Biochemist: How does a binder cover exposed hydrophobic side chains while satisfying the charges around them? That is the problem at this site on the restriction endonuclease type II EcoRII C-terminal domain-containing protein.

The target: MEVDNWVKTKDGWLIGISCKRTLRERWKQVSSADSTNLSKFKIKYIYHIITYDEDLSDDKLTLLGGQRHIFFLPDNSRRLEYARNHVGLKDYVKPISELIILLKTEVK

The starting minibinder: MTKKEIKKYVKKAKKEAKKQGKKYEVIIIIVKKKKESFVDIYKTKDGTLYIIIQGDDAEFLKEYFENLGYKVLEIN

In silico complex, binder last:
């Protein structure tokens, strides 16, 4: 699992952060990090910063989102706008600006 | 990135921010000319959050964060 950094939060759990242009073929490798495995290692979430969102299908987002992966996209991207208006995706896809706010409050 | 490298970038960023005469809650550090992508997070005792970003996406994220109004520093 290619996580760029592990962040310890105030509740003692970890958040993994990955920053990539796209997921490409790595989404299959990432999908092996399911919620059971995350909890085994006290990992609360995997946060993905994705700067080029052409490769993010609804199926990929739904599968990984259900496994405690959250995707942070550029605030003005078409994919983010679509996802925020989609009841099945809005909880898993967020603007990158929200990540900064979350990190300010959660990082110990 | 190693803890030693993180602290090196944070020290440089603190020096640059001090020249501005302002205290920032968040400082974005863009590391140039490295191909390997990564994000590292460092929070100082005074509560300033440093986010160190490198890789192919670093220039996009530099413009992105500057447009949002964050303090962004480029370090070679």
């Amino acid at each position: 699992m290619e996580v760029d950094n592990w962040v310890k939060t105030k509740d003692g759990w970890l958040i993994g952060i990955s920053c990539k242009r796209t997921l490409r073929e790595r989404w299959k490798q990432v999908s092996s990090a399911d919620s059971t495995n995350l909890s085994k290692f006290k990992i609360k979430y995997i946060y993905h910063i994705i700067t080029y969102d052409e490769d993010l299908s609804d199926d990929k987002l739904t599968l990984l989102g259900g496994q405690r992966h959250i995707f942070f996209l550029p605030d003005n991207s078409r994919r983010l706008e679509y996802a925020r208006n989609h009841v099945g995706l809005k909880d898993y896809v967020k603007p990158i600006s929200e990540l900064i706010i979350l990190l300010k409050t959660e990082v110990k | 990135m190693t803890k030693k490298e993180i602290k090196k970038y944070v020290k440089k960023a603190k020096k640059e921010a001090k020249k501005q005469g302002k205290k920032y809650e968040v400082i974005i550090i863009i590391v140039k000319k490295k191909k390997e992508s990564f994000v590292d997070i460092y929070k100082t005792k005074d509560g300033t959050l440093y986010i160190i970003i490198q890789g192919d996406d670093a220039e996009f994220l530099k413009e992105y964060f500057e447009n949002l109004g964050y303090k962004v520093l480029e370090i070679n």

Structural biologist: The binder lays strands and a helix against the hydrophobic surface, with acidic loop residues at the rim. All structures and binding changes here are computed, not measured.

Biochemist: With binder edits Asp40 to Asn, Ile41 to Val and Ile51 to Ala, does binding go down?

Structural biologist: Yes, predicted binding goes down. Originally, Ile41 meets target Val7 and Ile17, and Ile51 meets target Ile100. Trimming both may cost hydrophobic contact, but the variant cannot be placed reliably.

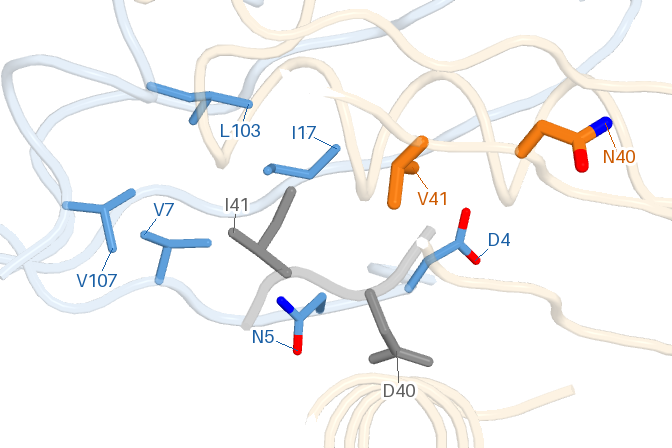
Ile41 to Val and Asp40 to Asn overlaid on the earlier pose, with old side chains gray, new ones orange, and target residues including Asn5 and Val7 blue. Throughout, dashed lines are the polar contacts of just the one model drawn; some don't hold up in repeat predictions, and the text doesn't count them.

Biochemist: Tell me if Phe38 to Glu with Ile41 to Val compromises binding.

Structural biologist: It doesn't; it greatly strengthens predicted binding, and both edits carry forward. Glu38 still touches target Asp4, while Val41 keeps target Val7 and trades Ile17 for Val107. Binder Glu36 gains a salt bridge to target Arg26. Neither edit can take sole credit.

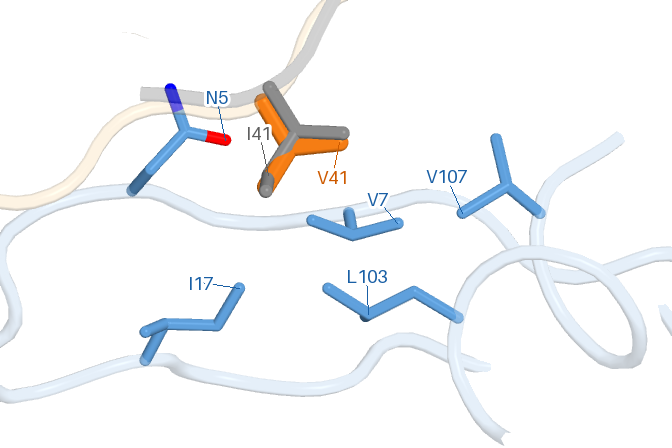
Ile41 to Val beside target Val7, Ile17 and Val107.

Biochemist: Suppose Glu38 to Phe, Lys43 to His and Tyr64 to Pro are introduced. What happens?

Structural biologist: Modelled binding weakens sharply, leaving no dependable pose. Proline may disrupt the helix from which Tyr64 hydrogen-bonds to target Asp75, and histidine may miss Lys43's bond to the target's Val107 backbone.

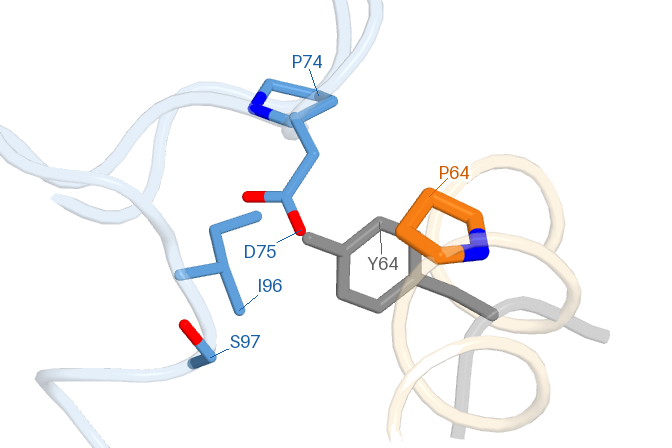
Tyr64 to Pro beside target Asp75 and Ile96.

Biochemist: Does binding get worse or better with Glu36 to Lys, Asp40 to Asn and Tyr70 to Val?

Structural biologist: Much worse, by prediction. The edited positions lose, respectively, a salt bridge to target Arg26, a hydrogen bond to target Asn5 and contact with target Ile100. Valine is probably too short to replace the ring.

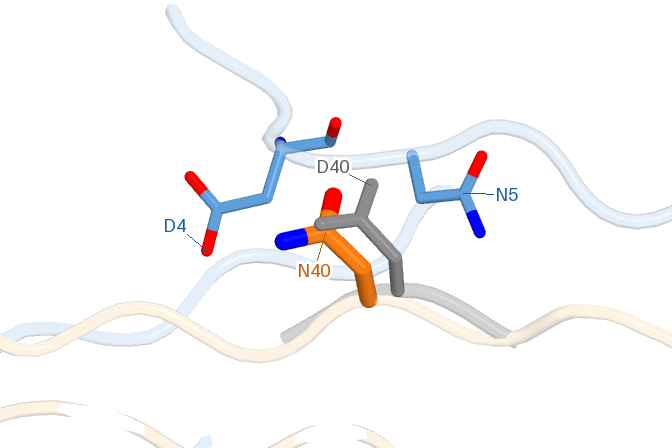
Asp40 to Asn beside target Asp4 and Asn5.

Biochemist: Does Ser37 to Asn with Tyr70 to Pro enhance affinity over the best design so far?

Structural biologist: No, predicted affinity is diminished. Asn37 retains contact with target Cys19, but Pro70 only grazes target Ile100, perhaps leaving it exposed. Binder Glu36 also loses its salt bridge.

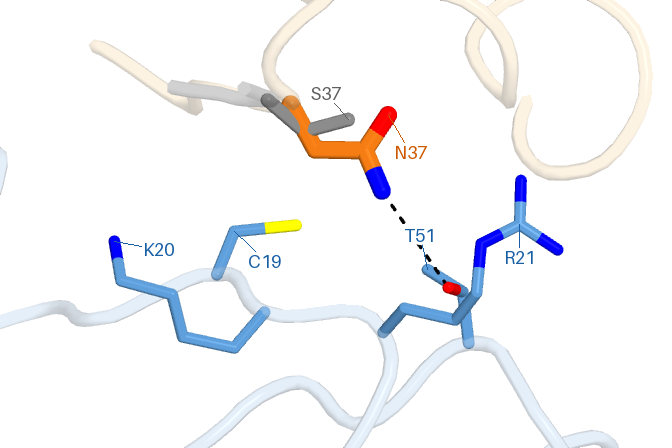
Ser37 to Asn beside target Cys19 and Lys20.

Biochemist: Can I order Glu38 to Arg, Val39 to Trp and Phe60 to Ser without losing binding?

Structural biologist: No, binding is expected to drop. Arg38 bonds to the target's Asp4 backbone and Trp39 reaches target Ile49 and Leu99, but Ser60 abandons target Thr51 and Pro74. Losing that aromatic cover may outweigh the gains.

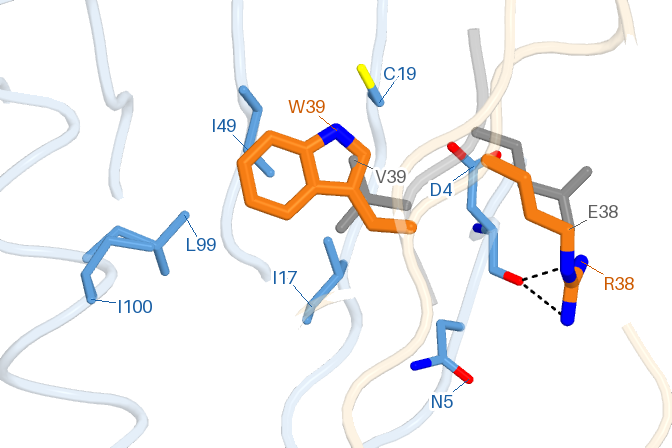
Val39 to Trp and Glu38 to Arg beside target Asp4, Ile49 and Leu99.

Biochemist: After Ile6 to Lys and Ser37 to Arg, does binding go down?

Structural biologist: Yes, it goes down in the prediction. Position 6 makes no lasting contact either way. Arg37 adds contacts with target Lys20, Arg21 and Tyr52, but positive charge may be unwelcome among those basic residues, and binder Glu36 loses its salt bridge.

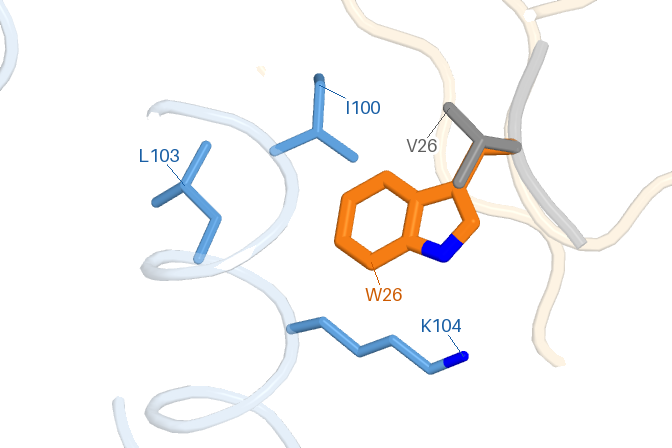
Val26 to Trp beside target Ile100 and Lys104.

Biochemist: Taking the variant with Val26 to Trp, Asp40 to Glu and Phe60 to Met, which comes just before that arginine variant, tell me if it compromises binding.

Structural biologist: Yes, predicted binding is severely compromised, with no trustworthy pose. Tryptophan may crowd the space Val26 fills against target Ile100 and Lys104, and methionine may poorly replace Phe60's ring against target Pro74.

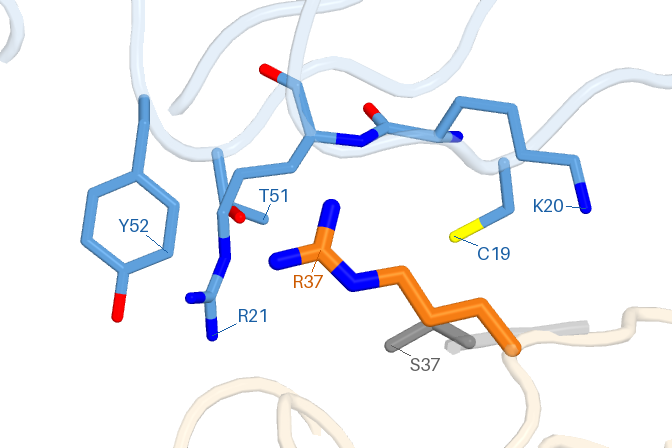
Ser37 to Arg beside target Lys20, Arg21 and Tyr52.

Biochemist: Suppose the edits are Val26 to Thr, Val39 to Thr and Leu49 to Phe. What follows?

Structural biologist: Computed binding weakens greatly. Thr26 hydrogen-bonds to target Lys104 but leaves Ile100, Thr39 leaves target Cys19, and Phe49 leaves target Leu103. Hydroxyl groups may suit these hydrophobic spots poorly.

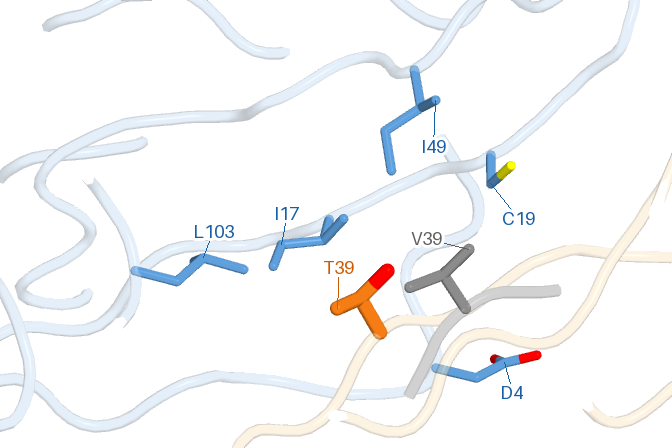
Val39 to Thr beside target Ile17 and Cys19.

Biochemist: Is binding worse or better with Glu36 to Ala and Asp40 to Leu?

Structural biologist: Most likely neither, by prediction, so the edits are not kept. Ala36 loses the bridge to target Arg26, and Leu40 touches target Asn5 without hydrogen bonding. A new bridge from binder Asp57 to target Arg21 may compensate.

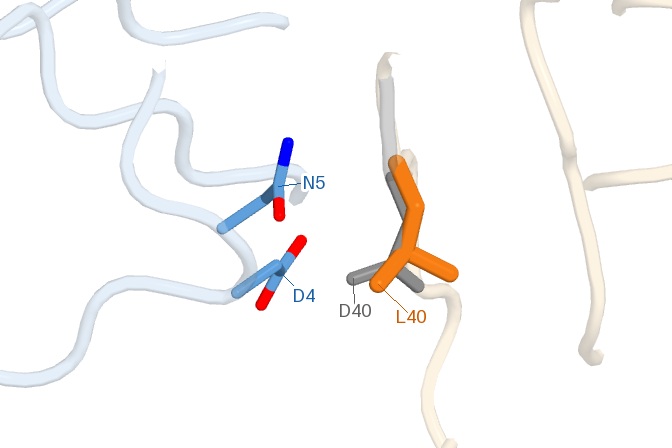
Asp40 to Leu beside target Asp4 and Asn5.

Biochemist: Does Asp56 to Glu with Leu68 to Ala enhance affinity over the best design so far?

Structural biologist: Yes, predicted affinity is enhanced, and both edits stay. Glu56, one carbon longer, forms a salt bridge to target Arg21 that Asp56 lacks, and binder Asp57 joins in. This plausibly outweighs losing Leu68's contact with target Ser97.

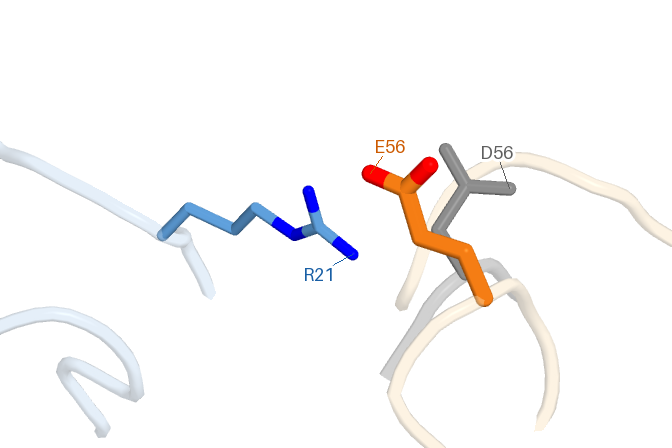
Asp56 to Glu beside target Arg21.

Biochemist: Can I order Met1 to Phe with Glu36 to Asn without worrying about binding?

Structural biologist: No, expect a steep drop in modelled binding, with no reliable pose. Met1 only brushes target Asp4, and Glu36 now has no stable partner, so the contacts don't explain it.

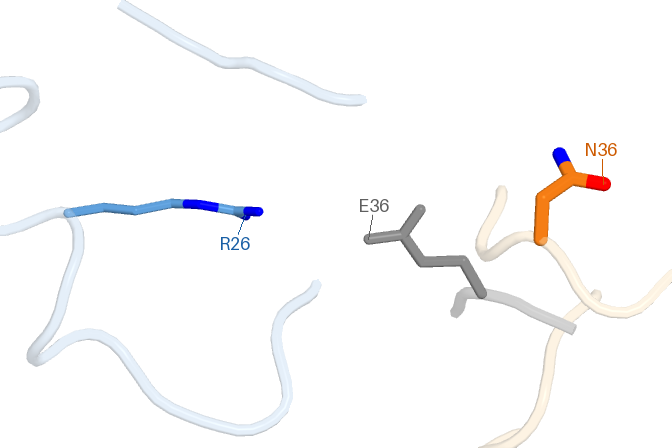
Glu36 to Asn with target Arg26.

Biochemist: With Glu25 to Leu, Asp40 to Asn and Leu61 to Lys, does binding fall?

Structural biologist: Yes, predicted binding falls a long way, and placement becomes uncertain. Leucine cannot keep Glu25's salt bridge to target Lys104, and lysine may bury a charge where Leu61 meets target Thr51 and Ile96.

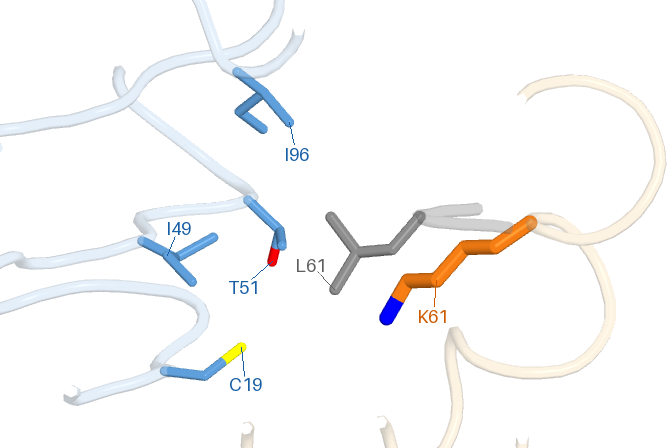
Leu61 to Lys overlaid on the earlier pose, beside target Thr51 and Ile96.

Biochemist: Tell me if Val41 to Ile with Asn76 to Pro compromises binding.

Structural biologist: Yes, heavily, in the prediction. Ile41 keeps valine's contacts and adds target Leu103, while binder position 76 stays out of steady contact. The contacts offer no clear reason.

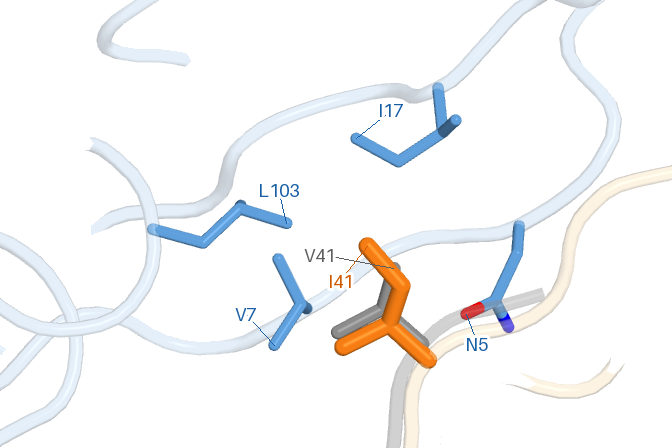
Val41 to Ile beside target Val7, Ile17 and Leu103.

Biochemist: Suppose Val26 to Ala, Ser37 to Asn and Tyr64 to Asn go in. What happens?

Structural biologist: Predicted binding improves, and all three carry forward. Ala26 largely withdraws from target Ile100 and Lys104, Asn37 settles against target Cys19, and Asn64 adds a hydrogen bond to target Asp75's side chain while keeping the backbone bond. That amide may help, though no edit is isolated.

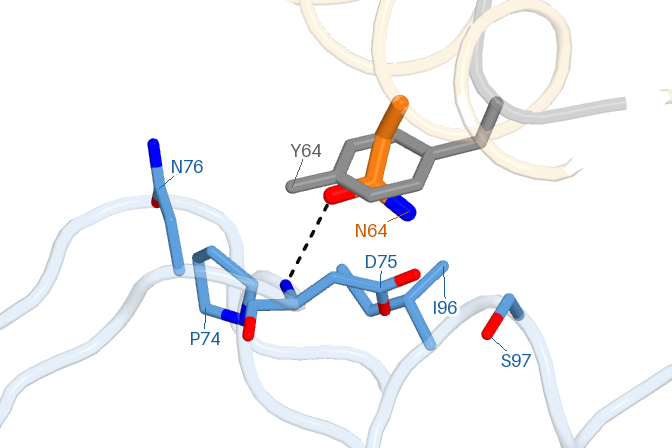
Tyr64 to Asn beside target Asp75 and Ile96.

Biochemist: Is binding worse or better with Glu25 to Gln, Glu56 to Phe and Tyr70 to Leu?

Structural biologist: Worse, the prediction says. Gln25 and Phe56 still touch target Lys104 and Arg21, respectively, but both salt bridges vanish, and Leu70 scarcely reaches target Ile100. Contact apparently cannot substitute for charge pairing.

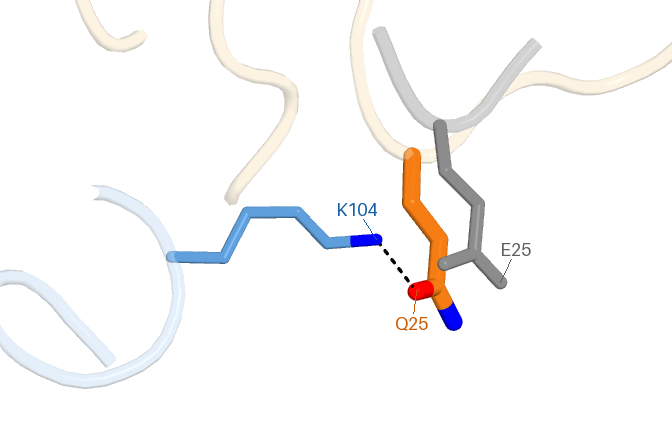
Glu25 to Gln beside target Lys104.

Biochemist: Which design comes out best?

Structural biologist: The one carrying Ala26, Asn37, Glu38, Val41, Glu56, Asn64 and Ala68. Its interface is confidently modelled, and its predicted binding is far better than the start's.

Its sequence: MTKKEIKKYVKKAKKEAKKQGKKYEAIIIIVKKKKENEVDVYKTKDGTLYIIIQGEDAEFLKENFENAGYKVLEIN

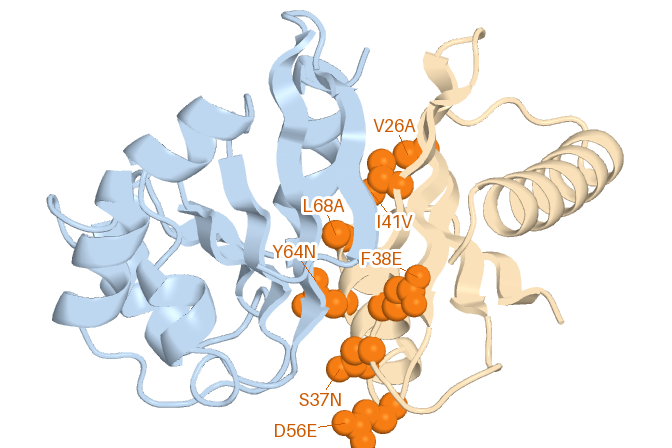
The final complex, target pale blue and binder pale orange, with changed side chains as orange spheres.

Biochemist: So what does this target want?

Structural biologist: The predictions favor a hydrophobic center: binder Val39 and Val41 against target Ile17, with backbone bonds to target Asp4 and Asn5; binder Leu49, Ile51, Phe65 and Tyr70 around target Ile100; and binder Phe60 and Leu61 over target Thr51. At the rim, they favor acids at binder 25, 56 and 57 facing target Lys104 and Arg21, and hydrogen-bond donors at 43 and 64 for target Val107's backbone and Asp75.

Because edits come in groups, the warnings are tentative: avoid polar replacements at binder 39, 60 and 61, proline in the contacting helix, positive charge at 36 or 37, and losing the ring at 70.